Mutating a nanobody against the toxin RelE

The target is RelE, an addiction module toxin from Verrucomicrobiota, and the binder is a 120-residue nanobody. All structures and binding outcomes here come from computer prediction, and none from an assay.

Target sequence: MRLLLSRKISRKEFGRILPADDLAVLQRTARVVLATPIAGSGLPKGTRLLKAYGTSRSGPKRVIYLLAVAENDLFLLFYRDKNDPLGANATMKNPAFRTQLHRYLDLLQQDIQANAVDPIPLA

Starting nanobody: DVQLVESGGGLVQAGGSLGLSCAASGTDISLGVVGWYRQAPGKQREMVATSVTEKFLSYADSAKGRFTISRDNAKNTVYLQMNSLKPEDTAVYYCNYRVSDGGGTVSDYWGQGTQVTVSS

The two are predicted to dock like this:
Amino acid sequence: MRLLLSRKISRKEFGRILPADDLAVLQRTARVVLATPIAGSGLPKGTRLLKAYGTSRSGPKRVIYLLAVAENDLFLLFYRDKNDPLGANATMKNPAFRTQLHRYLDLLQQDIQANAVDPIPLA
Amino acid sequence: DVQLVESGGGLVQAGGSLGLSCAASGTDISLGVVGWYRQAPGKQREMVATSVTEKFLSYADSAKGRFTISRDNAKNTVYLQMNSLKPEDTAVYYCNYRVSDGGGTVSDYWGQGTQVTVSS
């Protein structure tokens, strides 16, 4: 199992540097036992969308992953505050969420093609 | 120490095929992103094919339909099957392995390269 960080997505969610505290939240929530599936369509074949909950020093977080099912690997899509509009309402019933999801899937595809995805192994 | 050793290069006539291999040691390639790059004389090193997962692959436009990247994680080995070779494919081919540690530090590893020469 790996955490896969797209460079364009990581730049948008964290800026230039991923803080150690936030990386720890990602590593903890990437152990999918605590993750909840998000129902929906329009995802890359062989993937599922997952929502996880964590807490950093800056407060409660919502994390959205794209699971590559066969490989058991997680692409990070969103890392948002509980109070962020996407973090608070991360569902395919929310048009704002769907719009941002499709935009981020395009960024992910661009980084895959540019070899700009960085894998972090999970113990 | 992480080491990558390419093999399978050589001289081949245009239209021919070659299979390249990259044996890794000192790491487990299932942890990282693997790829093949090439450098022709007087040109910059360019990506040929990459494998983020076994299913999430990318190819340069010049390689699509002719080259196939694959990996065998059990053998710790990366492959590049090259078909319908052209003189412009002549280059040194390098294996690449990229992995991040738990602190987010990205490490890139490169092999020494294997020469592929395609004659007209």

Numbering runs sequentially along each chain, with no antibody scheme. The site centres on the target's C-terminal stretch, from helical Ile112 and Gln113 through loop residue Asn115 to the strand spanning Val117 to Pro121, with Arg2, Gln27 and Glu71 around it. Initially, the binder's CDR1 meets target Arg2, Pro119 and Pro121, CDR2 reaches from Glu71 to Gln113, and CDR3 follows the strand.

1. According to the prediction, F56W + R98N makes the binder far worse at holding the target. Binder Phe56 (CDR2) packs against target Thr47, Phe75 and Ile112. Binder Arg98 (CDR3) hydrogen-bonds to target Asn115 and Val117 and forms a salt bridge with Asp118. The candidate has no reliable pose, so either tryptophan's bulk or asparagine's short, neutral side chain could be responsible.

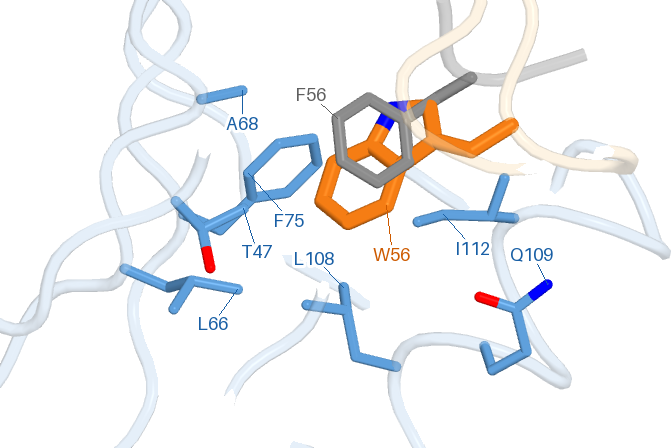
F56W near target Thr47, Phe75 and Ile112, with the old side chain gray, the new one orange and target residues blue. These views use one predicted model apiece and draw its polar contacts as dashes; the text goes by what most predictions agree on, which may be fewer bonds.

2. The L31R + T53S candidate's affinity is estimated to be higher than the parent sequence's. In CDR1, Arg31 rests on target Pro121 as leucine did. In CDR2, Ser53 gives up threonine's hydrogen bond and packing with target Glu71. Binder Ser30 gains a backbone hydrogen bond to target Arg2, while binder Val52 and Lys55 lose contacts. These shifts do not clearly explain the gain. Both mutations carry forward.

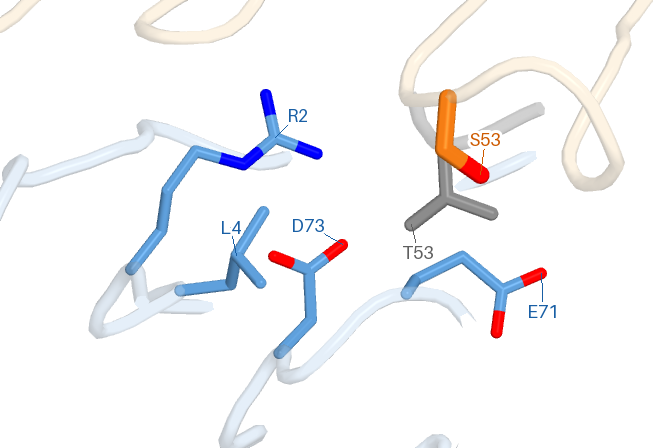
T53S beside target Arg2, Glu71 and Asp73.

3. With L57H + S58L in place, predicted binding is far weaker than for the parent sequence. In CDR2, Leu57 only grazes target Gln113, whereas Ser58 hydrogen-bonds to its backbone and side chain. Leucine has no hydroxyl for such bonds, a plausible cause, though the candidate cannot be placed with confidence.

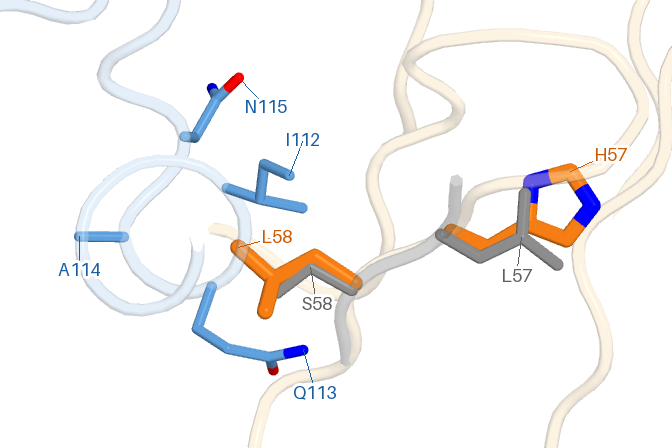
L57H + S58L overlaid on the earlier pose, near target Ile112 and Gln113.

4. Compared with the parent sequence, V99P + G102F is predicted to bind far worse. In CDR3, Val99 packs on target Pro121 and the Gly102 backbone bonds to target Gln27. No dependable pose emerges. Proline may distort the loop, or the aromatic ring may fit poorly.

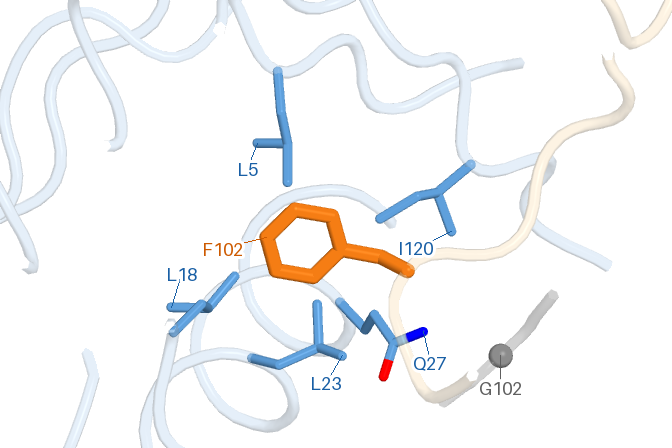
G102F overlaid on the earlier pose, near target Leu23, Gln27 and Ile120.

5. The predicted consequence of R98T + S100P is greatly weakened binding. Binder Ser100 pairs backbone to backbone with target Pro119 and packs on Ile120. Proline lacks the amide hydrogen used in strand pairing, and threonine lacks Arg98's reach. Either might explain why the model finds no convincing complex.

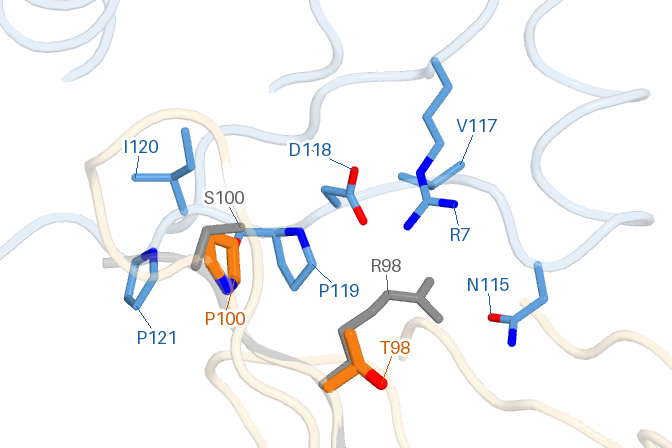
R98T + S100P overlaid on the earlier pose, along target Asn115 and Val117 to Pro121.

6. According to the prediction, R98K makes the binder far worse at holding the target, and its pose is uncertain. Lysine keeps the charge but has fewer hydrogen-bond donors. In this parent sequence, charge alone apparently cannot replace arginine's network with target Asn115, Val117 and Asp118.

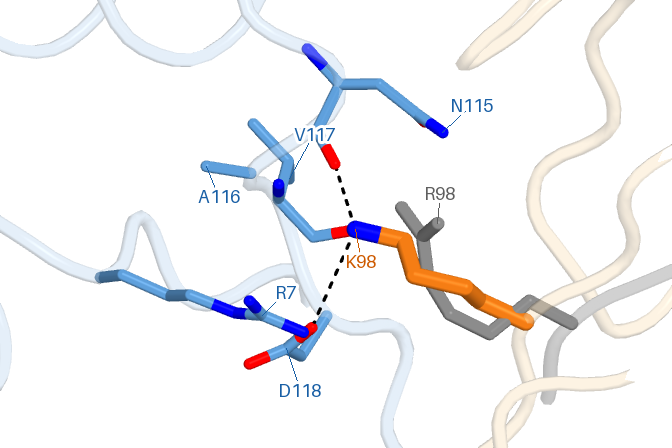
R98K among target Arg7, Asn115, Val117 and Asp118.

7. The V33I candidate's affinity is estimated to be far below the parent sequence's. Binder Val33 (CDR1) packs on target Pro119, and isoleucine adds only one carbon. With no trustworthy pose, the contacts leave this drop unexplained.

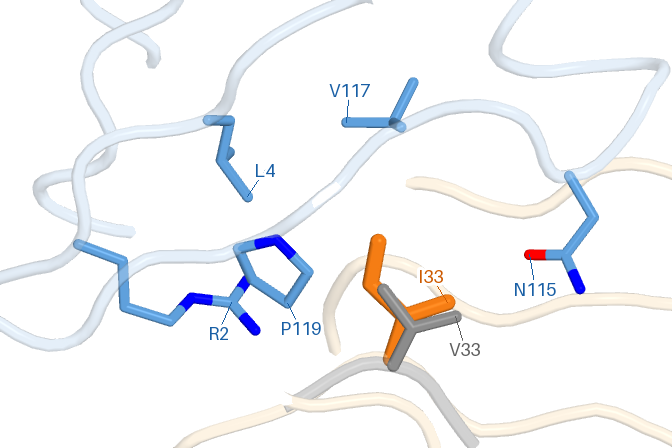
V33I near target Val117 and Pro119.

8. With T50S + S58D in place, modelled binding is far weaker and the placement unreliable. Serine removes a methyl group from binder Thr50, which packs on target Asn115. Aspartate brings negative charge near the backbone of target Gln113, where Ser58 can donate a hydrogen bond. Either mutation could be costly.

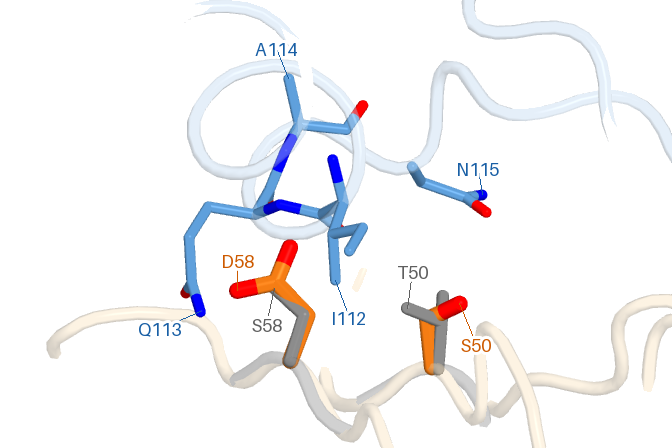
T50S + S58D overlaid on the earlier pose, near target Gln113 and Asn115.

9. Set against the parent sequence, S58T + Y59K is predicted to bind worse. Binder Thr58 keeps a hydroxyl but holds no consistent target contact, losing serine's bonds to target Gln113. Lys59 merely brushes that residue, as tyrosine did. The lost bonds may explain the decline, but either mutation could cause their loss.

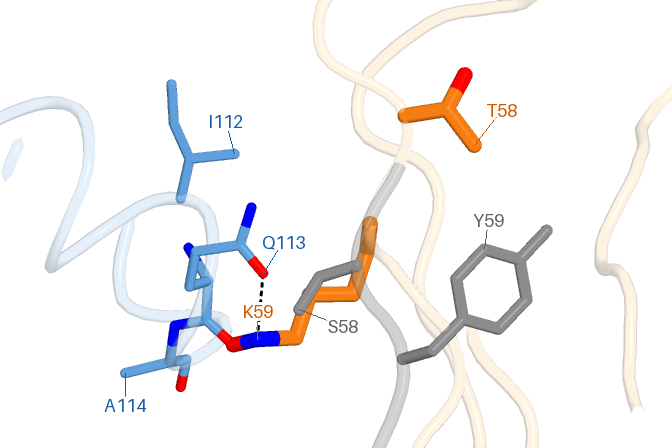
S58T + Y59K near target Ile112 and Gln113, with the old binder overlaid on the new pose.

10. The expected consequence of V52Q + S53E is sharply weakened binding. The binder's Val52 backbone bonds to target Arg2, and Ser53 lies at the edge of target Glu71 and Asp73. Glutamate could be repelled by those acids, or glutamine could disturb the backbone bond. No credible pose settles the question.

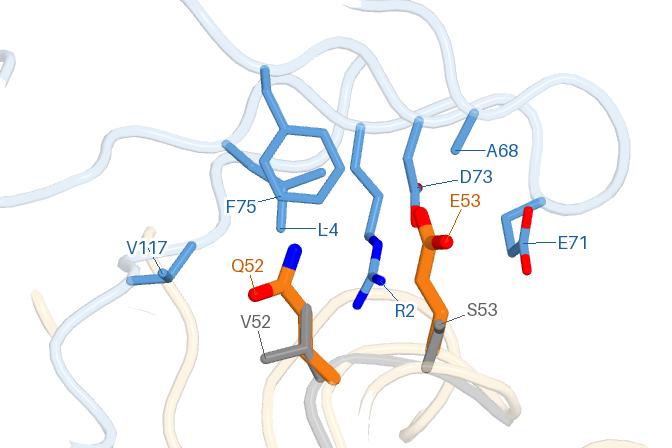
V52Q + S53E overlaid on the earlier pose, near target Arg2, Glu71 and Asp73.

11. According to the prediction, R31L + S58T makes the binder no better or worse at holding the target. Restored Leu31 still packs on target Pro121. Thr58 now bonds to the backbone of target Ile112 and packs on Gln113. Threonine can therefore work here, casting suspicion on Y59K in candidate 9. The parent sequence stays.

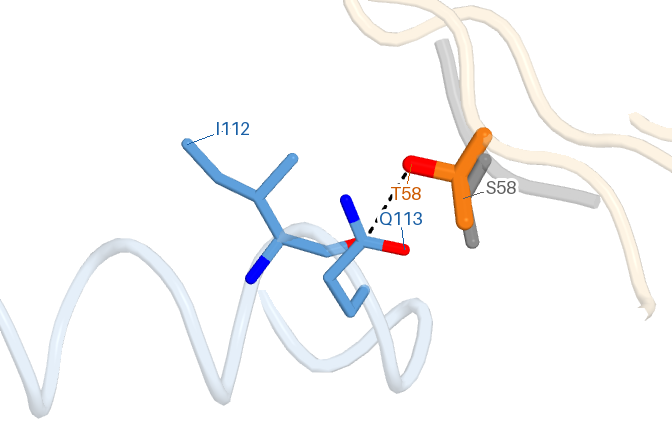
S58T beside target Ile112 and Gln113.

12. The S30E + V52D candidate's affinity is estimated to be far lower than the parent sequence's. Both binder positions use their backbones to bond to target Arg2. Acids might seem suited to an arginine, but no secure pose results, perhaps because charged side chains unsettle those backbone contacts.

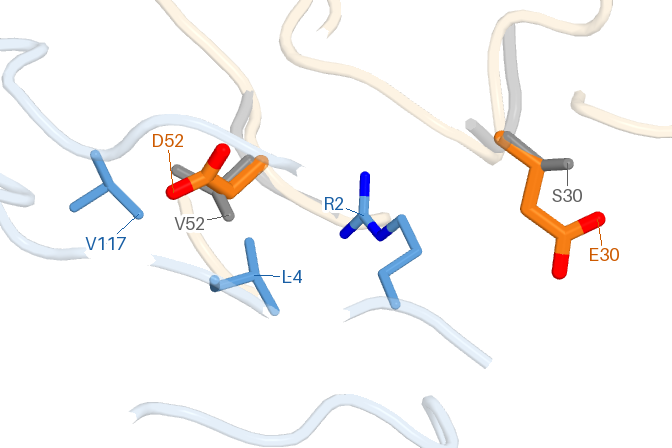
S30E + V52D overlaid on the earlier pose, near target Arg2, Leu4 and Val117.

13. With Y59R + R98L in place, computed binding is far weaker and the pose doubtful. Binder Tyr59 has little target contact to lose. Leucine at 98, however, cannot make side-chain hydrogen bonds or pair with target Asp118, making it the likelier, though unproven, cause.

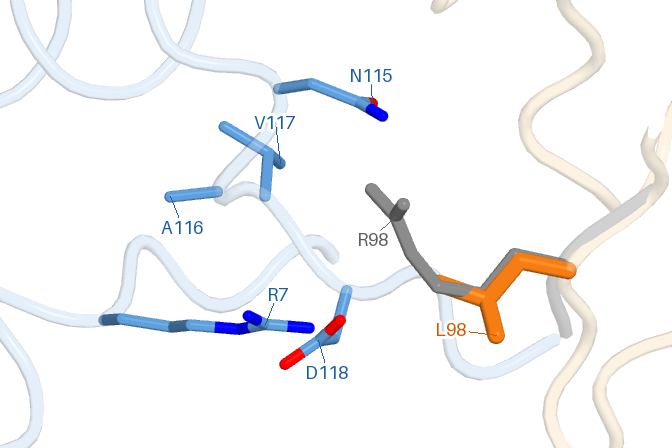
R98L overlaid on the earlier pose, near target Asn115, Val117 and Asp118.

14. Compared with the parent sequence, V106T is predicted to bind better. Binder Val106 (CDR3) packs on target Asp118, while threonine only skims it, and binder Ser100 loses one bond to target Pro119. The contacts show no gain, but a hydroxyl may suit an acidic neighbour better than a methyl does. V106T carries forward.

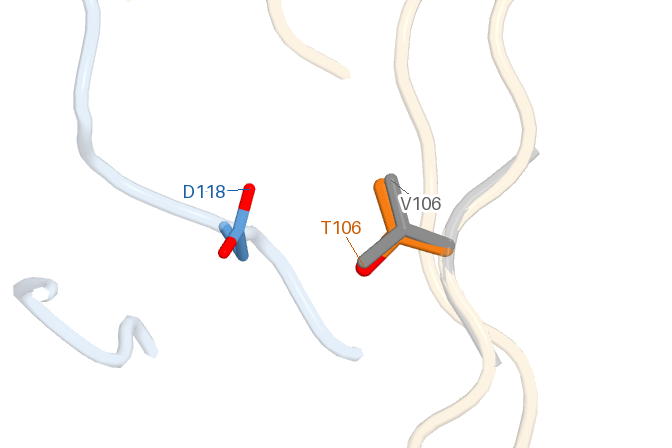
V106T beside target Asp118.

15. The predicted consequence of S53R is severely weakened binding, with no well-defined pose. Arginine could in principle pair with target Glu71 or Asp73, but target Arg2 is also close. Crowding or like-charge repulsion may outweigh that attraction.

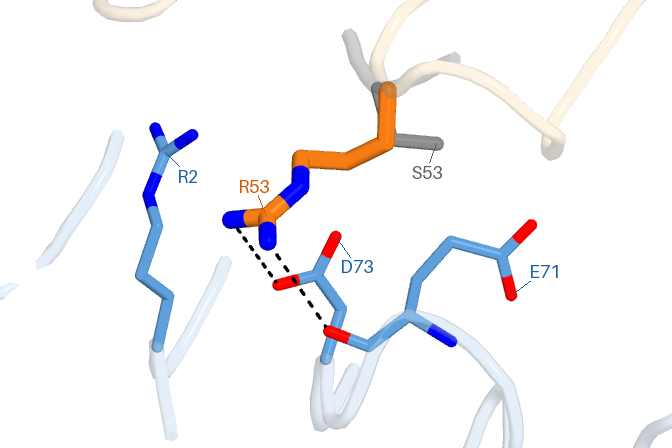
S53R near target Arg2, Glu71 and Asp73.

16. According to the prediction, V33I + G102L makes the binder better at holding the target. Ile33 packs on target Val117 as well as Pro119, and Leu102 keeps the backbone bond to target Gln27. The binder's Ser58 shifts its backbone-directed bond from target Gln113 to Ile112, and Tyr59 bonds to Gln113. Binder Arg98 gains packing on target Pro119 but loses a bond to Asn115, and Phe56 leaves target Phe75. Given candidate 7, isoleucine's fit seems to depend on G102L, V106T or both. Both new mutations carry forward.

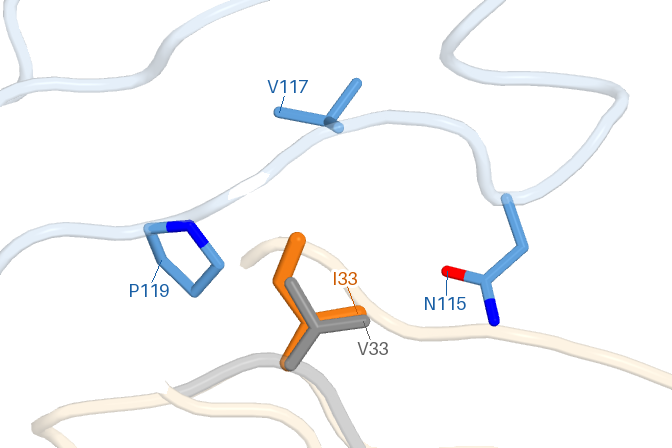
V33I against target Val117 and Pro119.

17. The F56L + R98K candidate's affinity is estimated to be higher than the parent sequence's. Binder Phe56, by now lying against target Ala68 and Glu71, gives way to a leucine that packs on target Ile112, a better hydrophobic match. Lys98 retains the backbone bonds to target Asn115 and Val117 and restores the Asn115 side-chain bond, though it remains near positively charged target Arg7. The contrast with candidate 6 suggests that lysine needs the altered surroundings. Both mutations are kept, and neither can be credited alone.

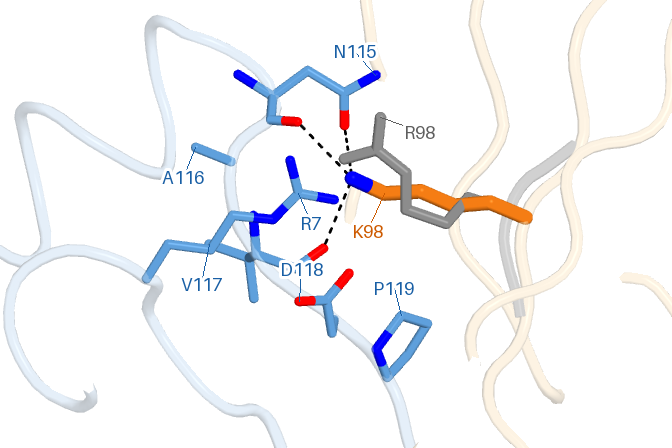
R98K among target Arg7, Asn115, Val117 and Pro119.

Candidate 17 is the best overall, predicted to bind far better than the start, with a confidently modelled interface. It carries L31R + V33I + T53S + F56L + R98K + G102L + V106T.

Final nanobody: DVQLVESGGGLVQAGGSLGLSCAASGTDISRGIVGWYRQAPGKQREMVATSVSEKLLSYADSAKGRFTISRDNAKNTVYLQMNSLKPEDTAVYYCNYKVSDLGGTTSDYWGQGTQVTVSS

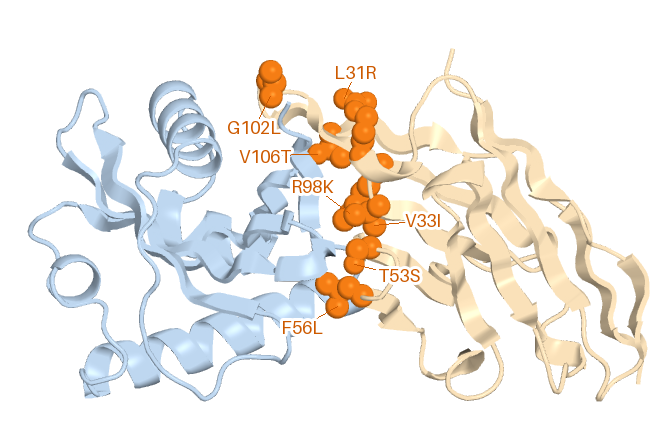
The final complex, with the target pale blue, the binder pale orange and side chains that differ from the start as orange spheres.

The predictions favor a binder that follows the target's C-terminal stretch closely. Binder position 98 calls for a long, positive hydrogen-bond donor reaching target Asn115 and Val117, while binder Tyr37 and Thr50 also hold Asn115. Binder Ser100 pairs with the target's Pro119 backbone, and a small hydroxyl at 106 suits target Asp118, to which it bonds in the final model.

Aliphatic side chains at binder 33, 56 and 99 cover target Val117, Pro119, Ile112 and Pro121, and position 31 accepts leucine or arginine. Position 58 favors serine or threonine beside target Ile112 and Gln113. Backbone bonds from binder 32 and 52 to target Arg2, and from 102 to target Gln27, complete the interface.

The predictions disfavor arginine at 53 and, less certainly because they appear only in pairs, acids at 30, 52, 53 or 58, prolines at 99 or 100, and neutral residues at 98. Even conservative mutations depend on context: V33I and R98K each sharply reduce predicted binding alone in an earlier parent sequence, yet both belong to the best design.